Designing a minibinder for limonene-1,2-epoxide hydrolase

This site on limonene-1,2-epoxide hydrolase from Hoyosellaceae mixes oily leucines and methionines with positively charged lysines and arginines. A binder must shield the oily side chains from water without stranding the charged ones. All structures and binding effects here are computed estimates that experiments would have to confirm.

The target sequence: MTSTNTGTVVEFLAALRDRNYEQALSFVTEDVVWHNVSLPKVRGKSRLRQAFVMMDKLAIRFDVQFRNISGDDRAVLTERTDALSLGRLRTEFWVCGTFEFREGKIAVWRDYFDYANMSGALLRGLLGVVLPRREPLSLFASDGIIQRAATPGRDRARD

The starting binder, 78 residues long: EDDDDFTFPLPFDDDEQLFIKLEDGTLTLEYGGNSVTVNPDGDIYIHIDGRNSSFFFFLLFFAVLFAAARKLEEEEEE

Folding the sequences together gives this model.
């Protein structure tokens, strides 16, 4: 669970969540490939930086929760809930992603999406049905955040 | 309400670019001749020329996200 490469993926996505973009970019190779499957690839750290700057300029906020993460010196596989929000509108959706490594840095970031799940997340946001969480997701799911319905009713006082 | 106008190209490896433009509250997303525009009042205008239309879902997803967020904010300010 705590291989060096799995730790790097955790730090990479946490840096993106925290909008520490140069820290996130320090984890990738110069020739990194960012591939959201079904879309063309974005190649190179310079273009990836442009994408992060663009997300920041649009005021789109990213959050992430790892449900499963496992890997070795070649690759890290993740199962996550990601969130994209803009103002009061928040969408949460499933992602499975792979991270391929070269010399301890991320060389490929490839995410797979369930389009029905993403469409549902958008519809829930459009109808004003916000999942009970209006604070950052915990970075790791404690034991399956959905099937453990005894999840504590956390006080969500906005800080 | 903050006026953060910009035009921002993001090139992909298929020799096309995603152009994102925010100008006077109007958001335009354009890729491969396809575009989605979100006006400040929340109206969405779509142009599809048939090239590279596989990107359309994600253009529309983000356009709807943007339009809906503005609509929700507007309703709470009434």
């Amino acid at each position: 669970m705590t291989s060096t490469n799995t730790g790097t993926v955790v730090e990479f996505l946490a840096a993106l969540r925290d909008r520490n973009y140069e820290q996130a970019l320090s984890f990738v190779t110069e020739d990194v490939v960012w591939h959201n499957v079904s879309l063309p690839k974005v190649r190179g750290k310079s273009r990836l930086r442009q994408a992060f700057v663009m997300m920041d300029k649009l005021a789109i906020r990213f959050d992430v929760q790892f449900r499963n993460i496992s890997g070795d010196d070649r690759a890290v596989l993740t199962e996550r809930t990601d969130a994209l929000s803009l103002g009061r509108l928040r969408t949460e959706f499933w992602v499975c992603g792979t991270f391929e490594f070269r010399e301890g840095k991320i060389a490929v970031w490839r995410d797979y999406f369930d389009y029905a799940n993403m469409s549902g997340a958008l519809l829930r946001g459009l109808l004003g049905v916000v999942l009970p969480r209006r604070e950052p997701l915990s970075l790791f799911a404690s034991d399956g955040i959905i099937q453990r319905a005894a999840t504590p009713g956390r006080d969500r006082a906005r800080d | 309400e903050d006026d953060d106008d910009f035009t921002f190209p993001l090139p992909f490896d298929d020799d096309e670019q995603l152009f994102i433009k925010l100008e006077d509250g109007t958001l335009t997303l354009e890729y491969g001749g396809n575009s989605v525009t979100v006006n400040p009042d929340g109206d969405i205008y779509i142009h599809i020329d048939g090239r590279n239309s596989s990107f359309f879902f994600f253009l529309l997803f983000f356009a709807v996200l943007f339009a809906a967020a503005r609509k929700l904010e507007e309703e709470e300010e009434e």

Each step makes substitutions in the baseline, the best binder so far.

Q: With F to Y at position 8 and A to L at position 68, is binding predicted to be tighter or looser?

A: Looser, so the baseline stays. Binder F8 rests on target Q50 and M54, while binder A68 only grazes target L89 and L126. The variant cannot be placed reliably, so neither the added hydroxyl nor the added bulk can be singled out.

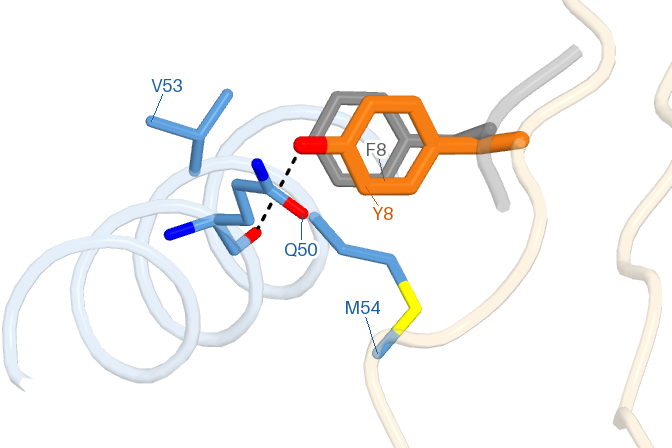
F to Y at position 8 near target Q50, V53 and M54, with the old side chain gray, the new one orange and target residues blue. Each close-up shows one of several predicted models, with close polar atoms joined by dashes; the description keeps to bonds found in a majority of the models.

Q: Is F to L at position 6, with A to Q at position 68, a predicted upgrade?

A: No, it is a downgrade, and its placement is uncertain. Binder F6 covers target K57 and L58, which leucine may do less fully. Glutamine, meanwhile, brings a polar group to a position beside target leucines.

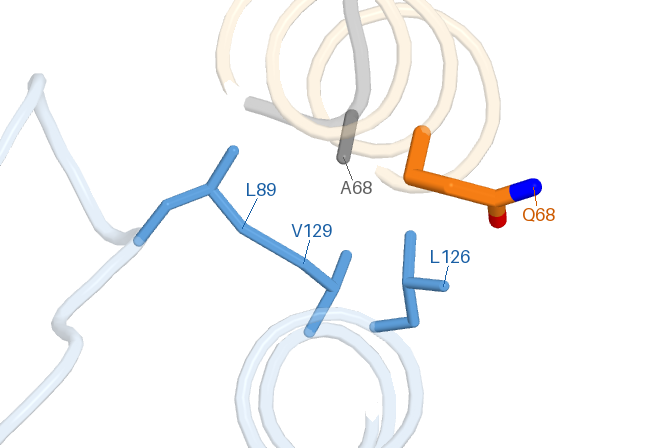
A to Q at position 68 near target L89, L126 and V129.

Q: Do F to M at position 57, F to W at position 58 and A to L at position 69 make a better predicted binder?

A: No, a poorer one, with no dependable pose. Both phenylalanines lie against target Y115 and M118, and binder A69 meets target L86 and L89. All the replacements are hydrophobic, so shape may be the difficulty.

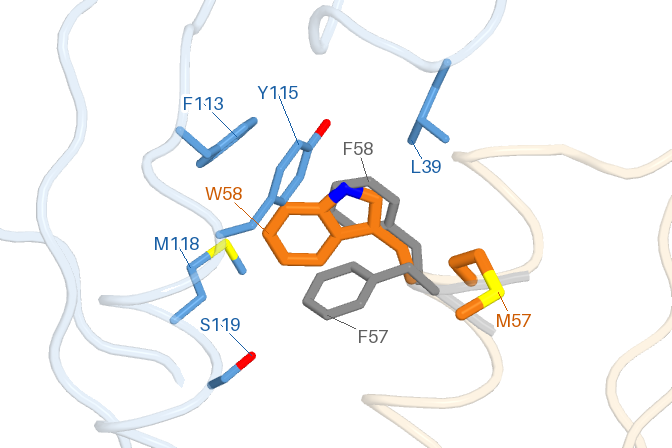
F to W at position 58 and F to M at position 57, laid onto the earlier pose, near target L39, Y115 and M118.

Q: Do P to L at position 11, I to R at position 20 and E to Q at position 76 leave predicted binding unchanged?

A: No, it goes down, and the new contacts are unclear. In the baseline, binder P11 touches target R47, I20 meets the oily target M54 and L58, and E76 forms a salt bridge with target R88. Putting a charge on the oily patch or losing the bridge could each be costly.

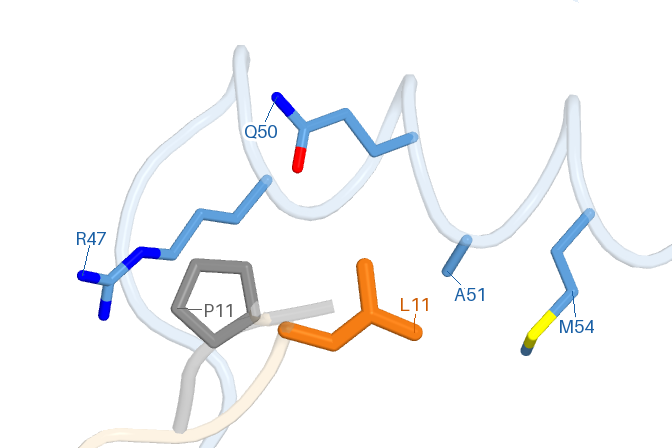
P to L at position 11 near target R47, Q50, A51 and M54.

Q: Which is predicted to bind more strongly, the baseline or a variant with L to I at position 18 and F to L at position 62?

A: The baseline. Binder L18 has no steady target contact, whereas F62 sits against target I60 and L84. Losing that ring is a plausible cause, though the variant's position is unresolved.

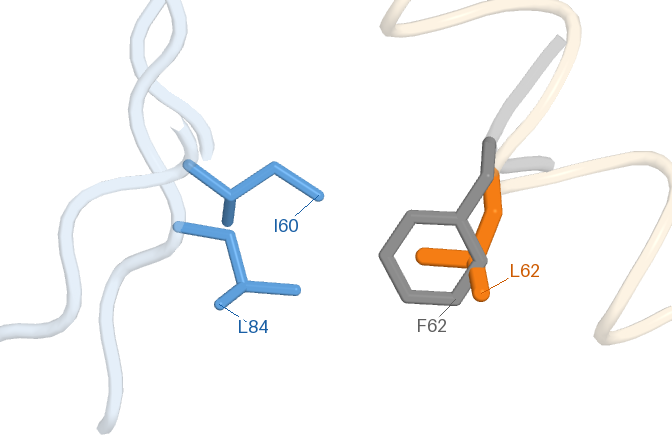
F to L at position 62 near target I60 and L84.

Q: Do F to Y at position 12, D to E at position 13 and F to D at position 57 tighten or loosen predicted binding?

A: They loosen it, leaving no trustworthy pose. Binder F12 covers target P40 and V42, and D13 hydrogen-bonds to the backbone of target K41 and pairs with R43. The harshest change chemically is at position 57, where an acid replaces a ring lying on target Y115 and M118.

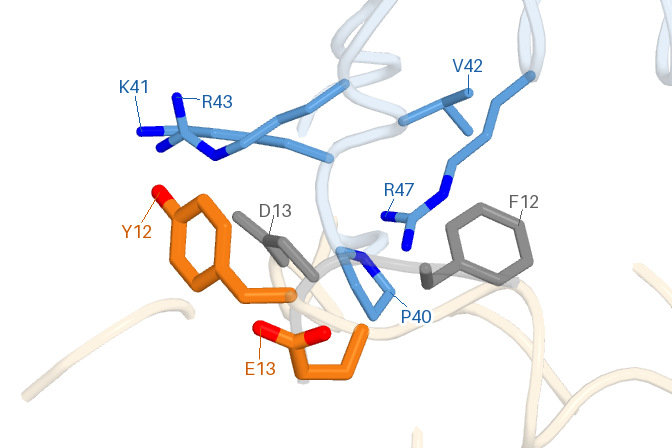
D to E at position 13 and F to Y at position 12, laid onto the earlier pose, near target P40, K41, V42 and R43.

Q: Are F to Q at position 8, D to Y at position 13 and E to Q at position 76 together an upgrade in the prediction?

A: No, a downgrade, with uncertain placement. They remove a ring from target M54 and the acids that pair with target R43 and R88. The lost charge pairing may matter, but it is not tested alone.

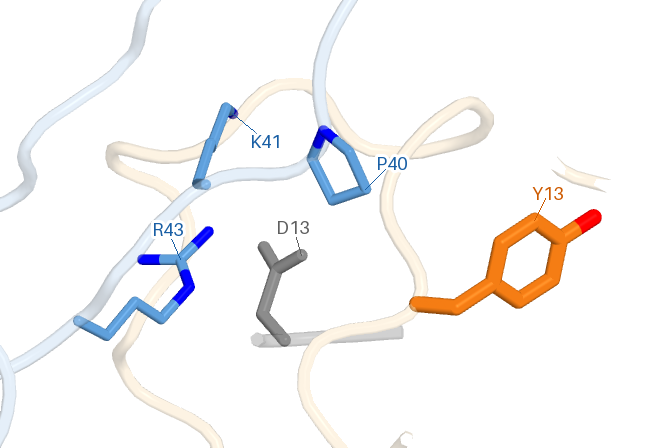
D to Y at position 13, laid onto the earlier pose, near target P40, K41 and R43.

Q: Is the version with P to A at position 11 and I to V at position 20 expected to be a better binder?

A: Yes, and it becomes the baseline. Alanine still touches target R47, and valine still meets target M54 and L58. Binder F8 now reaches target K57 and binder L18 reaches target M54, so the smaller side chains may let the strands settle closer.

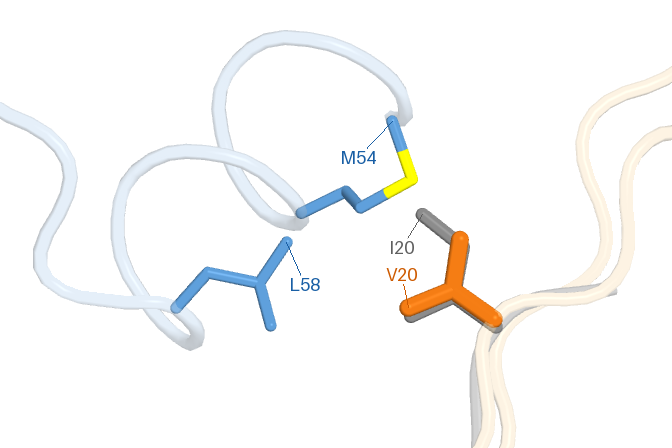
I to V at position 20 near target M54 and L58.

Q: Does predicted binding stay the same with L to I at position 18, V to F at position 20 and F to E at position 58?

A: No, it falls steeply, and no reliable pose emerges. Binder L18 and V20 both touch target M54, while binder F58 nestles among target L39, F113, Y115 and M118. Burying glutamate there would probably be expensive, although the other substitutions may contribute.

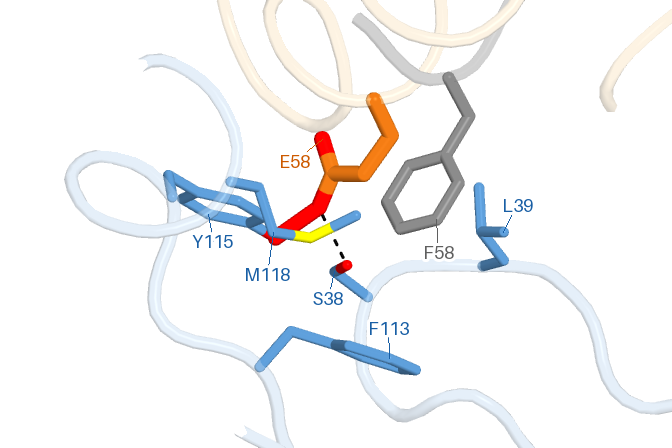
F to E at position 58 near target L39, F113, Y115 and M118.

Q: How do V to F at position 20 and F to V at position 61 rank against the baseline for predicted binding?

A: The baseline is stronger. Binder F20 still meets target M54 and L58, but V61 keeps only target L122, losing T91 and M118. Binder F62 gains contacts while F6, F8 and F57 lose some, suggesting that the redistributed bulk shifts the fit.

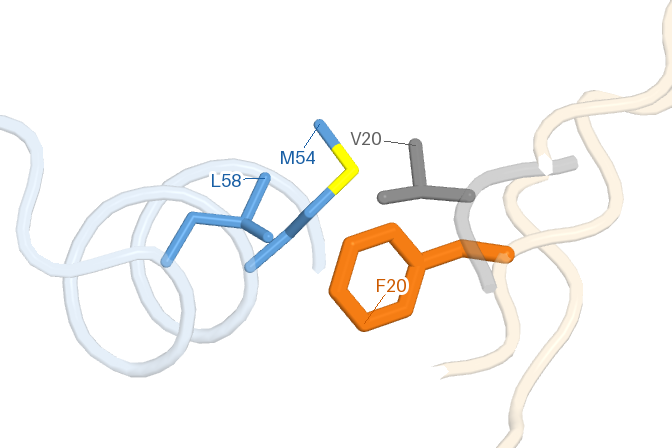
V to F at position 20 near target M54 and L58.

Q: Is modelled binding tighter or looser with S to G at position 54, L to M at position 65 and L to R at position 72?

A: Neither; it is about the same, and the baseline stays. Binder M65 trades target L86 for L84, S85 and T91, keeping L89. Glycine gives up contact with target S38, and arginine hydrogen-bonds to the backbone of target V129 but sits near the like-charged R88. Gains and losses may cancel.

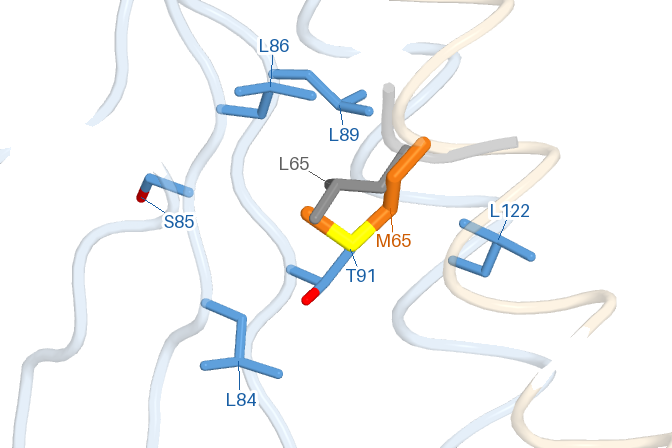
L to M at position 65 near target L84, S85, L86, L89 and T91.

Q: Do F to M at position 55, V to T at position 64 and L to M at position 65 amount to a predicted upgrade?

A: Yes, a large one, and all are carried forward. Binder M55 keeps target L39 but loses P40, T64 keeps target L122 but loses L126, and M65 exchanges target L86 for L84 and S85. Flexible methionines may fit more comfortably, but the contacts do not explain so large a gain.

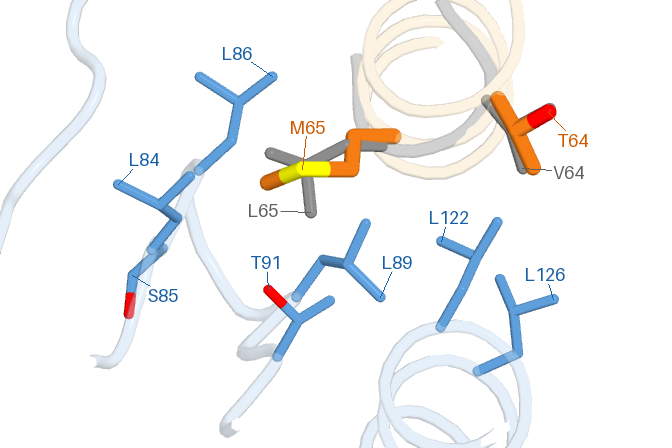
L to M at position 65 and V to T at position 64 near target L84, S85, L89 and L122.

Q: Do D to E at position 13 and F to E at position 66 give a better binder in the prediction?

A: No, it is on par, and neither is kept. Binder E13 preserves the backbone-to-backbone bond with target K41 and the salt bridge to R43, so either acid seems workable. Binder E66 retains target L86 but loses L58 and I60, with no net predicted cost for the pair.

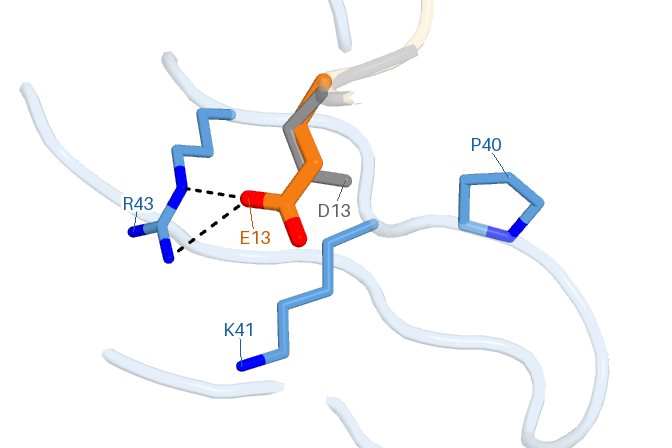
D to E at position 13 near target P40, K41 and R43.

Q: Do F to E at position 8 and N to H at position 52 leave computed binding unchanged?

A: No, it goes up, giving a new baseline. Binder E8 loses target V53, keeps M54 and K57, and adds a salt bridge to K57. Position 52 has no steady contact either way, so the bridge is the likelier cause; the earlier tyrosine and glutamine lack this charge.

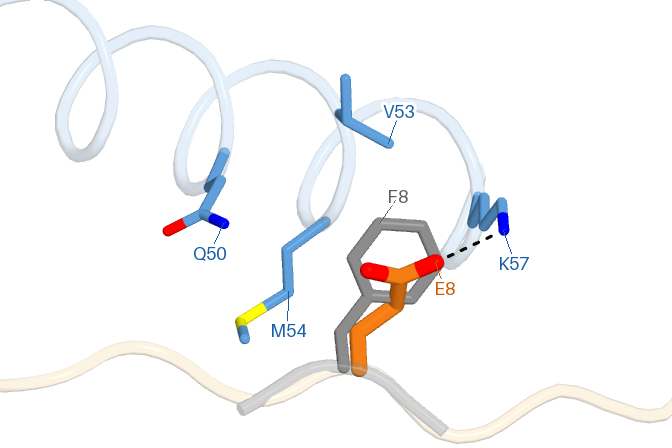
F to E at position 8 near target V53, M54 and K57.

Q: Against the baseline, how does predicted binding rank for Q to T at position 17, Y to H at position 45 and F to M at position 58?

A: The variant appears stronger and becomes the baseline. Positions 17 and 45 make no steady target contact. Binder M58 keeps target L39 and M118 but loses F113 and Y115. It may suit this oily spot better than bulky tryptophan or charged glutamate, though the contacts alone do not explain the gain.

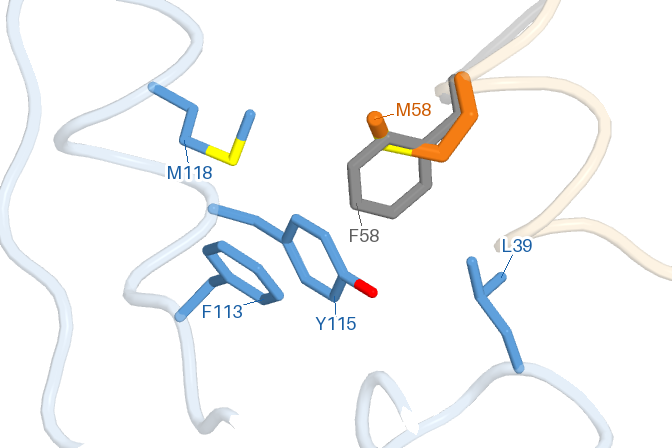
F to M at position 58 near target L39, F113, Y115 and M118.

Q: With E to A at position 8, N to A at position 34 and S to V at position 35, is predicted binding tighter or looser?

A: Far looser, so the baseline stays. Binder A8 loses the bridge to target K57 and only brushes M54, which binder L18 also stops touching. Positions 34 and 35 have no steady target contact, so the lost glutamate is the leading suspect, though effects on the binder's fold remain possible.

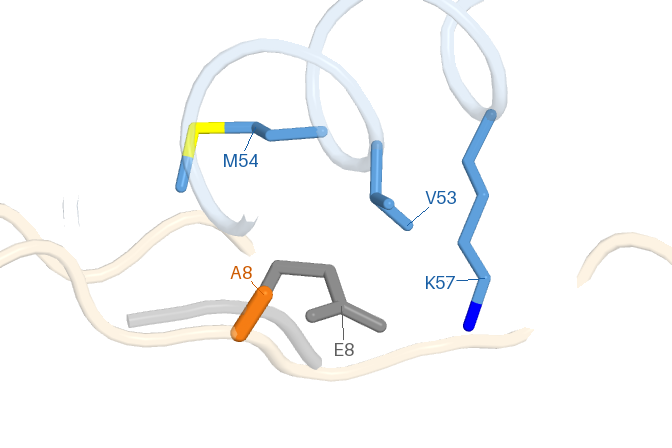
E to A at position 8 near target V53, M54 and K57.

The best design overall comes from the fifteenth step and is predicted to bind far better than the start, with a confidently modelled interface.

Its sequence: EDDDDFTEPLAFDDDETLFVKLEDGTLTLEYGGNSVTVNPDGDIHIHIDGRHSSMFFMLLFFATMFAAARKLEEEEEE

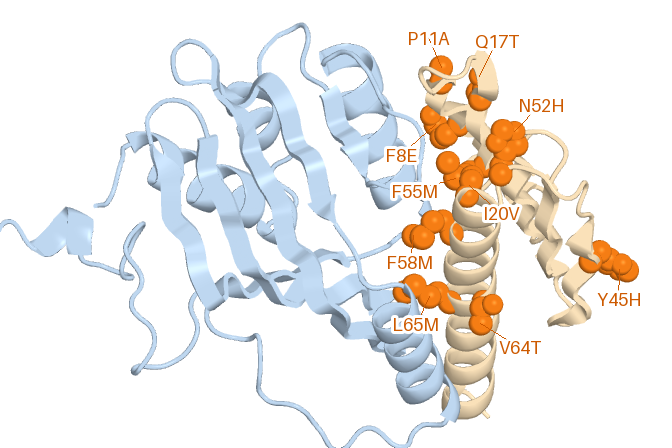
The final complex, with the target pale blue, the binder pale orange and side chains that differ from the start as orange spheres.

The predictions favor acids at binder positions 8 and 13, facing target K57 and R43, and a small hydrophobic residue at position 20, against target M54 and L58. On the binder's helix they favor methionines at positions 55 and 58, by target L39, and at position 65, by target L84 and L89. The best design also keeps phenylalanines at positions 6, 12, 57, 61 and 62 over largely oily surfaces.

Since substitutions always come in groups, these preferences are inferences. The predictions argue against acids at positions 57 and 58, large side chains at position 20, added bulk at position 68, smaller residues at positions 61 and 62, and removing the negative charge at position 8 or 13.